Side-chain substitutions in a nanobody against a SnoaL-like protein

The target was a SnoaL-like domain-containing protein, represented by this sequence: MGTILKENAVSFLQLVASGNVREAYQRYAGPNFRHHNPFFRGDAHSLMLAMEENAAKNPHKILEVKRAIEEGNIVAVHSHVKQNQEDLGGAVVHIFRFHNDQIVELWDVGQPIPADSPNENGMF

Its binding site drew on helices, strands and loops, combining aromatic and aliphatic side chains with several polar groups. The starting binder was a 116-residue nanobody (VHH): QLQLVESGGGLVQAGGSMRLSCAASGTIRGFTVGWHRQAPGKQRELVAKIEGGSTYYDDSVKGRFTISRDNTKNTVYLQMNSLKVEDTAVYYCAAGIFALLWIQYWGQGTQVTVSS

The predicted pose of the binder on its target:
């Protein structure tokens, strides 16, 4: 049987990527949800607003989930994200902590994909 | 919200030089920064960017354009030398960062017109 937590994490990301940011937060964000991206205030609302405004100005984002790993109430999702079809994009890992099947904590780490790389295996 | 404001555009004769500046309203440390341009009737294209410690230049500007940044002034520069008529475009500053997904900020653009 699949797990609810992996499905919730992936669904949250897919909604955000499609521009349905407020819906993603409404469905999956738990009370006192906080994040750890160093470039934004750590509360859920500030990041939600930034993502919502950015989605309106950049409406063709693409998210391709490569894998998800679950341990207890923690889910890590490894994805290829792009601004649009022509973008090389970046590799991102999102780490979610859940409580009562809702997101209460989020870490993200990303690395842009270089156009020219000596690594023949690519980023995925 | 990071605000980006370009300056330094204008009219210049072919073979001349011009420097564009992009002032950011907050820190750009950690951002991928760059310049794009859009000529009349064409799509916006990447001209140059700084990503981490690496720079990228479109083949059409290599050897003529230099991108740089001053993190203490939160400013990005584009030095344009040996300008050609085909460099005529509106030039846009861009800054991006990974946060949840990719967040991209754009300036409003500055016109560069190269006359022969």
């Amino acid at each position: 049987m699949g797990t609810i937590l992996k499905e919730n994490a992936v669904s949250f990301l897919q909604l955000v990527a499609s521009g349905n940011v407020r819906e993603a937060y409404q469905r999956y964000a738990g009370p006192n949800f906080r994040h750890h991206n160093p470039f934004f205030r750590g509360d859920a609302h500030s990041l939600m607003l930034a993502m919502e405004e950015n989605a309106a100005k950049n409406p063709h984002k693409i998210l391709e989930v490569k894998r998800a790993i679950e341990e207890g109430n923690i889910v890590a999702v490894h994805s290829h994200v792009k601004q649009n079809q022509e973008d090389l994009g970046g590799a991102v890992v999102h780490i979610f902590r859940f409580h009562n099947d809702q997101i209460v904590e989020l870490w993200d780490v990303g690395q842009p994909i270089p156009a020219d790389s000596p690594n023949e295996n690519g980023m995925f | 919200q990071l605000q980006l404001v370009e300056s330094g555009g204008g009219l210049v004769q072919a073979g001349g030089s011009m420097r564009l500046s992009c002032a950011a309203s907050g820190t750009i440390r950690g951002f991928t920064v760059g310049w794009h341009r859009q000529a009349p009737g064409k799509q916006r294209e990447l001209v140059a960017k700084i990503e981490g410690g690496s720079t990228y230049y479109d083949d059409s500007v290599k050897g003529r354009f230099t991108i740089s940044r001053d993190n203490t002034k939160n400013t990005v520069y584009l030095q344009m030398n040996s300008l050609k008529v085909e460099d005529t475009a509106v030039y846009y500053c861009a800054a991006g960062i990974f946060a949840l997904l990719w967040i991209q900020y754009w300036g409003q653009g500055t016109q560069v017109t190269v006359s022969s």

Residues are numbered sequentially along each chain, without an antibody numbering scheme. However plausible, all structures and binding effects described here were predicted, not measured.

The starting interface came mostly from the binder's third complementarity-determining region (CDR3). Binder L100 and L101 lay among target F12, V16, A17, L47, M51 and V81, while binder I97, A99 and I103 gathered around target F39 and F40. Binder F98 rested on a surface that included target G90, V92 and G110. Backbone hydrogen bonds linked the loop to target N37, N54, K61, H94 and D108. This design served as the initial lead.

1. With F31A, predicted binding was essentially unaffected. In CDR1, the phenylalanine had only grazed target F39, and alanine made no consistent target contact. Elsewhere, binder F98 and W102 gained packing, while binder Q104 lost its backbone hydrogen bond to target N54. The ring at position 31 appeared to contribute little, and the starting design remained the current lead.

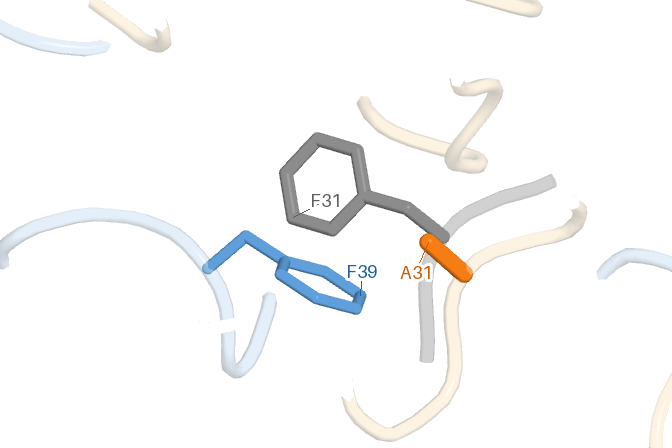
Binder F31A is shown with target F39, with the old side chain in gray, the new one in orange and the target in blue. Each close-up shows one of several predicted models, with close polar atoms joined by dashes; a bond that most other predictions lack is treated as absent in the text.

2. With I97V+W102Y, the binder ranked far above the current lead in predicted affinity. In CDR3, the shorter valine kept contact with target F39 but gave up F40. Tyrosine preserved the tryptophan's packing against target Q83 and its backbone hydrogen bond to K61, and binder F98 gained contact with target Q111. Smaller side chains may have let the loop settle better, although these modest changes did not explain so large a gain or separate the two substitutions. Both were carried forward.

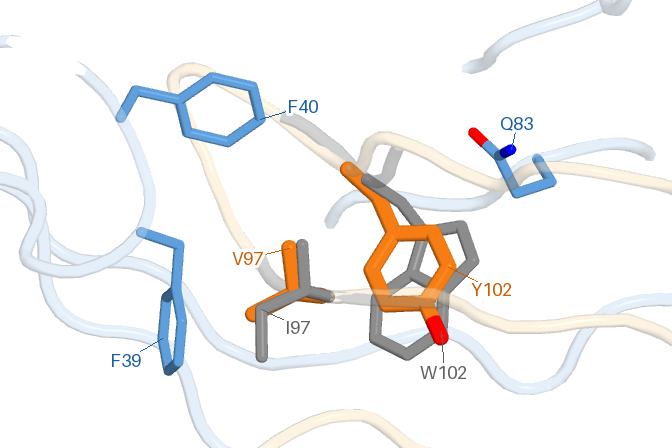
Binder I97V+W102Y is shown with target F39, F40 and Q83.

3. In the Y102Q variant, the binder's predicted hold on the target was far weaker. Tyrosine had rested against target Q83 and made a backbone hydrogen bond to K61. With glutamine, the binder could not be placed reliably, so its contacts could not be interpreted. The ring may have helped to seat this particular version of CDR3, and tyrosine was retained.

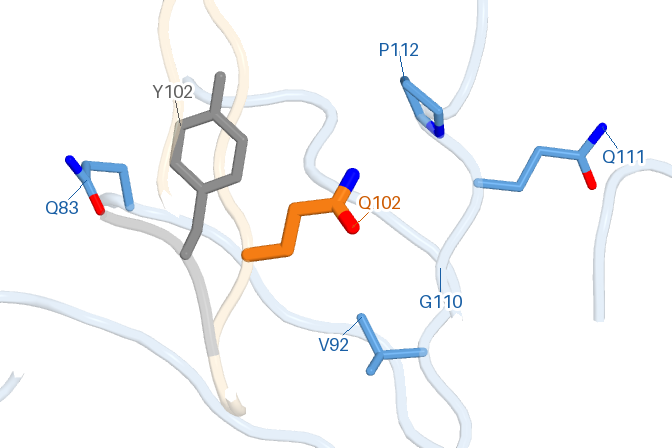
Binder Y102Q is shown with target Q83, V92, G110, Q111 and P112.

4. For A99F, computed binding went down sharply. Alanine in CDR3 had touched only target F40, whereas phenylalanine also reached H35, N37, L47, A50 and M51. Its neighbors paid a price: binder L100, L101 and I103 lost contact with target Y25, M51 and A50, respectively. The bulky ring probably displaced side chains that already fitted well, and it was not kept.

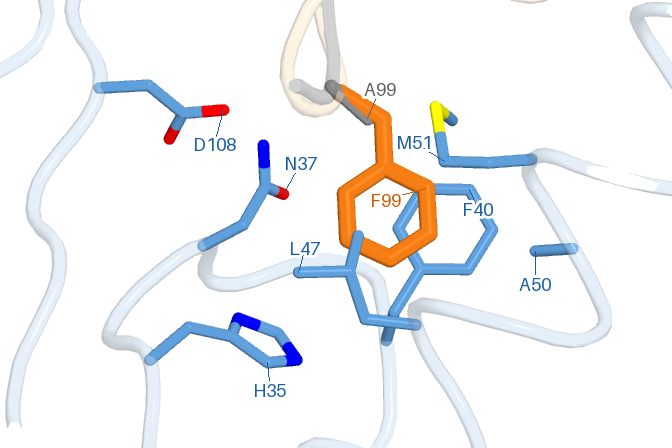
Binder A99F is shown with target H35, N37, F40, L47, A50 and M51.

5. Variant F31A+G96L+Q104D, modelled against the target, showed a gain in affinity. In CDR3, aspartate kept the backbone hydrogen bond to target N54 and added hydrogen bonds to N54, N58 and Q83, whose amide groups are natural donors to a carboxylate. Leucine brushed target Q83, where glycine had made no lasting contact, and alanine, like the phenylalanine in the current lead, touched target F39. The polar network was a plausible source of the gain, though its effect was not isolated. All three substitutions entered the current lead.

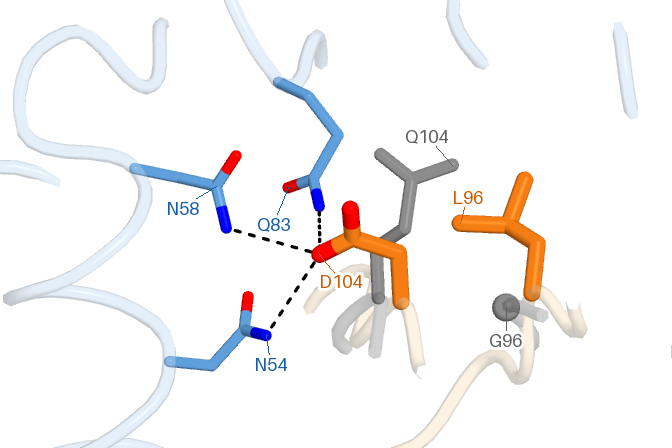
Binder G96L+Q104D is shown with target N54, N58 and Q83.

6. The binder bearing Y102Q in this new background was predicted to engage the target more tightly than the current lead did. Glutamine kept the backbone hydrogen bond to target K61 and the packing against V81 and Q83, but released G90. Binder F98 moved from target D108 and V109 back to G90, Q111 and P112, contacts it had lost in variant 5. The substitution that had been so costly in variant 3 was now adopted. Perhaps the intervening changes supported the loop well enough that making room for binder F98 mattered more than keeping the tyrosine ring.

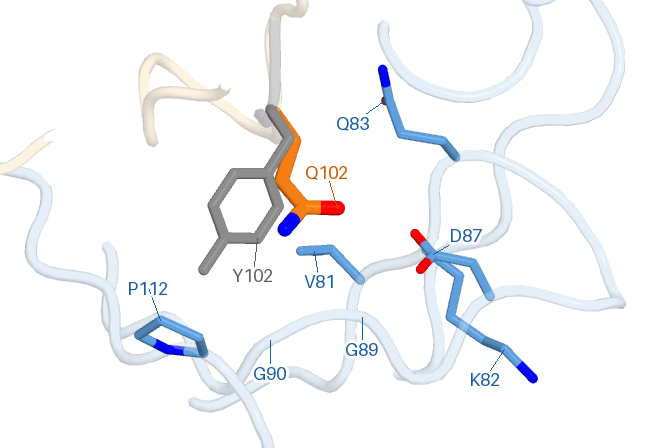
Binder Y102Q is shown with target V81, Q83, G90, P112 and nearby residues.

7. With R29L+A99G+Q102W, predicted binding suffered greatly. Position 29 in CDR1 only skimmed target F39 with either side chain. Glycine exchanged alanine's packing against target F40 for glancing contacts. Tryptophan spread onto target G90, G110, Q111 and P112, and binder F98 lost the first three of these. Both a looser backbone and competition between the rings could have contributed. The current lead was unchanged.

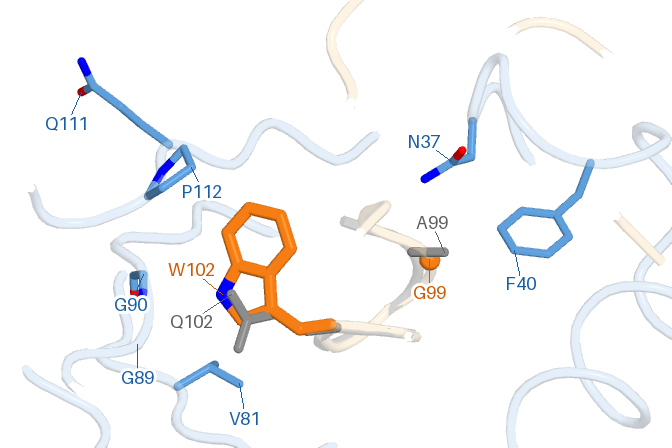
Binder A99G+Q102W is shown with target N37, F40, V81, G90, Q111 and P112.

8. With A31Y+L96H+I103T, the design was expected to rank far below the current lead as a binder. Tyrosine in CDR1 made fuller contact with target F39 than alanine had, but histidine lost the leucine's packing against target Q83. Threonine retained target M51 and N54 while losing the isoleucine's contacts with F40 and A50. Reduced nonpolar packing in CDR3 offered one explanation, although no single substitution could be blamed. None was kept.

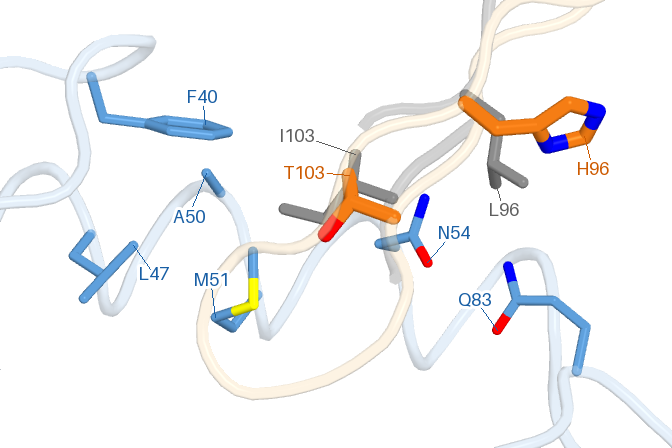
Binder L96H+I103T is shown with target F40, A50, M51, N54 and Q83.

9. In the L100A variant, the modelled hold on the target was much weaker. Leucine had reached from CDR3 into a pocket lined by target F12, Y25, L47 and M51, of which alanine touched only M51. Binder L101 and I103 also lost contact with target M51. Because the backbone hydrogen bonds to target H94 and D108 survived, the loss most likely reflected an underfilled hydrophobic pocket. Leucine stayed.

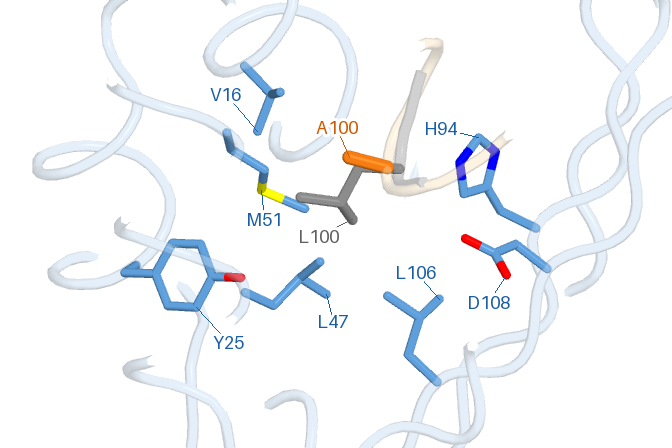
Binder L100A is shown with target Y25, L47, M51, H94 and D108.

10. Variant L96V+I103L+D104G showed a large loss in computed affinity. Valine no longer reached target Q83, and leucine at position 103 kept target F40, M51 and N54 but lost A50. Glycine preserved the backbone hydrogen bond to target N54 while removing the aspartate's bonds to N54, N58 and Q83. This result was consistent with an important polar network, though the packing changes could also have mattered. The variant was set aside.

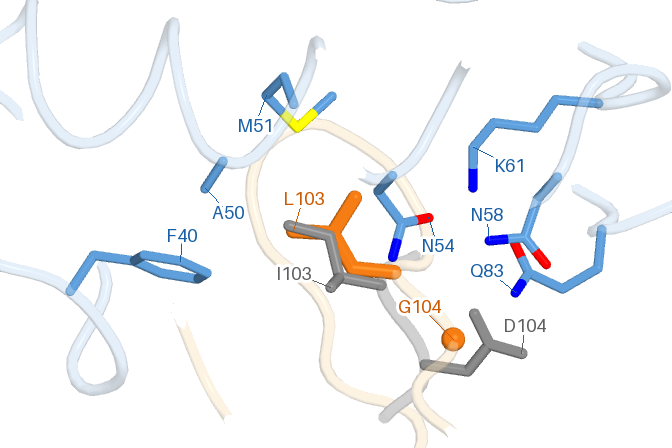
Binder I103L+D104G is shown with target F40, A50, M51, N54, N58 and Q83.

11. The binder bearing A99F+L100Y was predicted to engage the target far less tightly than the current lead did. Alanine had lain against target F40 and leucine had occupied the hydrophobic pocket, but no dependable arrangement emerged for their replacements. Two adjacent aromatic rings probably demanded too much room. Since A99F alone had been damaging in an earlier background, the tyrosine's share was uncertain. Neither was adopted.

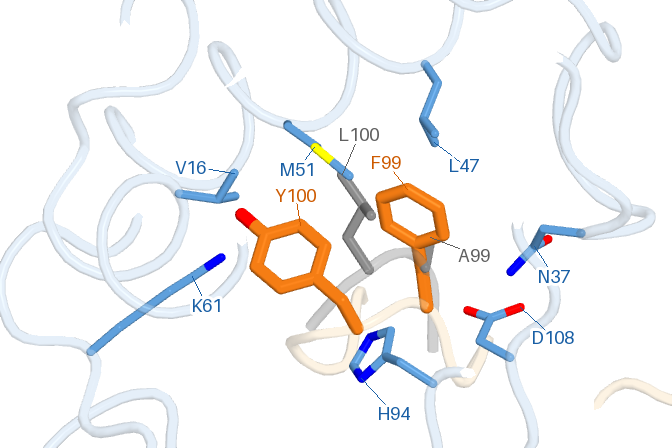
Binder A99F+L100Y is shown with target V16, N37, L47, M51, H94 and D108.

12. For A99F+L101N+Q102M, predicted binding went down steeply. Phenylalanine again reached beyond target F40, while binder L100 and I103 again lost target Y25 and A50. Asparagine gained a hydrogen bond to target K61 but surrendered the leucine's contacts with V16, A17 and M51. Methionine kept the glutamine's contacts and added target K82 and G89. Crowding and lost hydrophobic packing may have outweighed these additions, and the current lead stood.

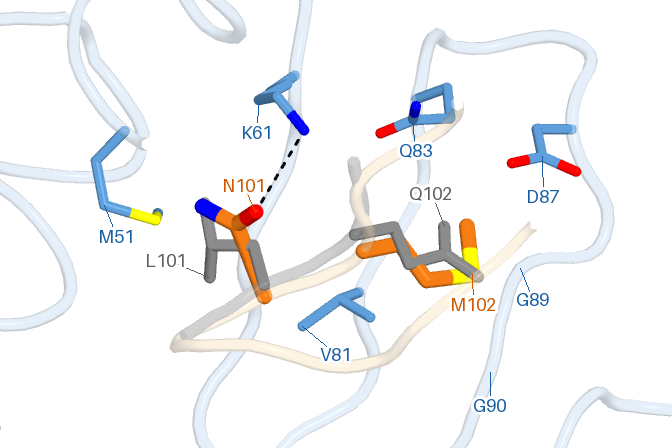
Binder L101N+Q102M is shown with target M51, K61, V81, Q83 and G89.

13. With E51Y+F98N+Q102H, modelled binding suffered. Tyrosine in CDR2 touched target P112 as glutamate had, and histidine added target G89 to the glutamine's contacts. Asparagine retained target G110 and the backbone hydrogen bond to N37, but lost the phenylalanine's packing against G90, V92, Q111 and P112. Binder L100 also lost its backbone hydrogen bond to target D108. Removal of the broad ring was a likely cause, though it was not tested alone. The substitutions were discarded.

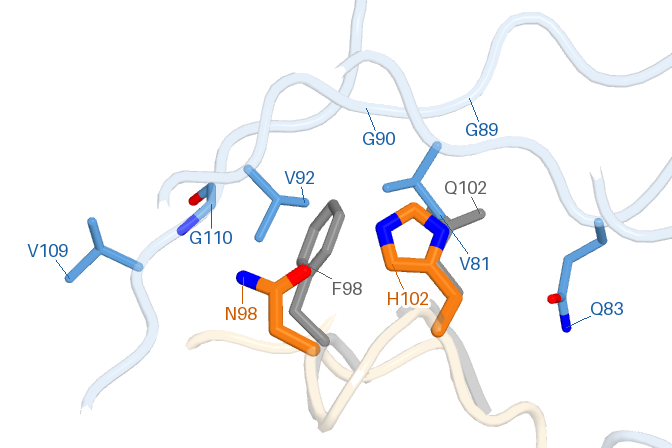
Binder F98N+Q102H is shown with target V81, Q83, G89, G90, V92 and G110.

14. With V97D, the binder fell far below the current lead in predicted affinity. Valine had rested against target F39, and the aspartate variant yielded no trustworthy model of the complex. A carboxylate beside that aromatic ring would probably have shed water without finding a compensating polar partner. Valine was retained.

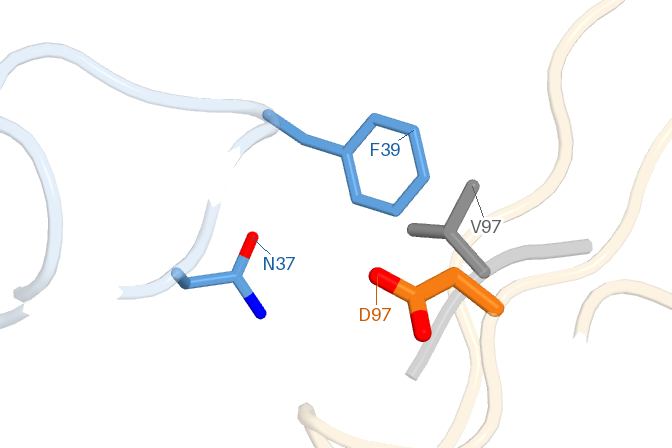
Binder V97D is shown with target N37 and F39.

15. In the L100H variant, the computed hold on the target was far weaker. Histidine kept all the leucine's contacts, added packing against target V16 and formed a hydrogen bond to Y25, so the contacts alone did not explain the loss. Burying a polar ring in a largely hydrophobic pocket may have cost more than the new bond repaid. Together with L100A, this suggested that the pocket required both sufficient volume and nonpolar character. Leucine again stayed.

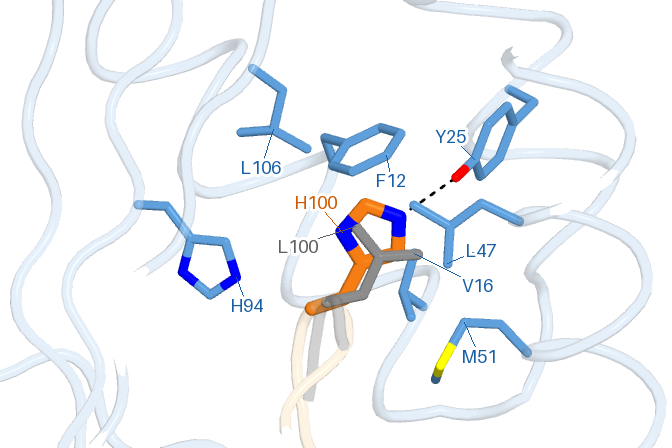
Binder L100H is shown with target F12, V16, Y25, L47 and M51.

16. For Q102W, predicted binding went down. Tryptophan kept the glutamine's contacts, added hydrogen bonds involving target V81 and Q83, and extended over G90, V92, G110, Q111 and P112. Binder F98 meanwhile shifted from target G90, Q111 and P112 toward D108 and V109, again suggesting that the two rings competed for one surface. The loss was milder than in variant 7, implying that R29L, A99G or both had added to the damage there. Glutamine was retained.

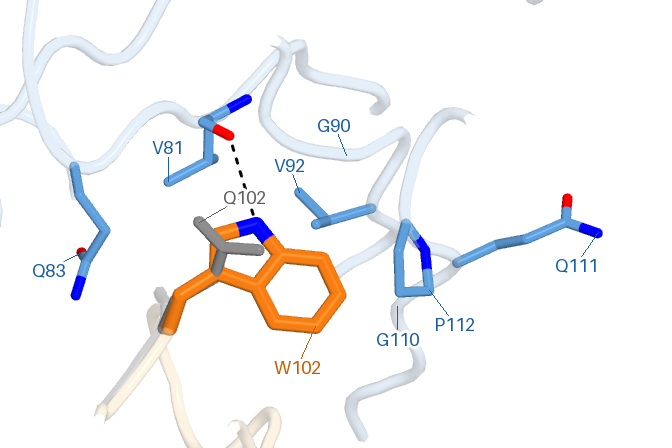
Binder Q102W is shown with target V81, Q83, G90, V92, G110, Q111 and P112.

The best design overall was variant 6, which carried F31A+G96L+I97V+W102Q+Q104D relative to the start. Its interface was modelled with confidence, and it was predicted to bind far better than the starting nanobody. Its sequence was: QLQLVESGGGLVQAGGSMRLSCAASGTIRGATVGWHRQAPGKQRELVAKIEGGSTYYDDSVKGRFTISRDNTKNTVYLQMNSLKVEDTAVYYCAALVFALLQIDYWGQGTQVTVSS

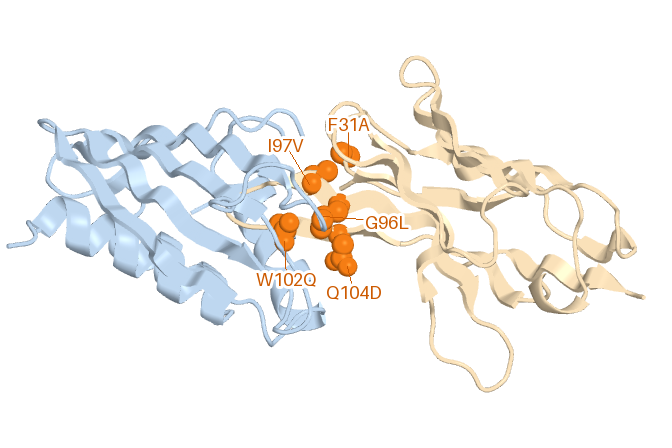
The whole final complex is shown with the target in pale blue, the binder in pale orange and the side chains that differ from the start as orange spheres.

The predictions favored a hydrophobic CDR3 secured by hydrogen bonds. Its core comprised binder L100 in the pocket of target F12, Y25, L47 and M51, binder L101 against target V16, A17 and V81, and binder F98 across target G90, V92 and G110 to P112. Around target F39 and F40, the preferred binder residues were nonpolar V97 and I103 and a small A99. Binder D104 accepted hydrogen bonds from target N54, N58 and Q83, with binder L96 packed alongside. The evidence for positions 96, 98, 101, 103 and 104 came only from combined substitutions.

The predictions disfavored a small or polar side chain at binder position 100, a bulky ring at 99 and a negative charge at 97. The choice at 102 depended on the surrounding sequence, with the final loop favoring glutamine over tyrosine or tryptophan. Added contacts tended not to help when they buried a polar group among hydrophobic residues or displaced a well-placed neighbor.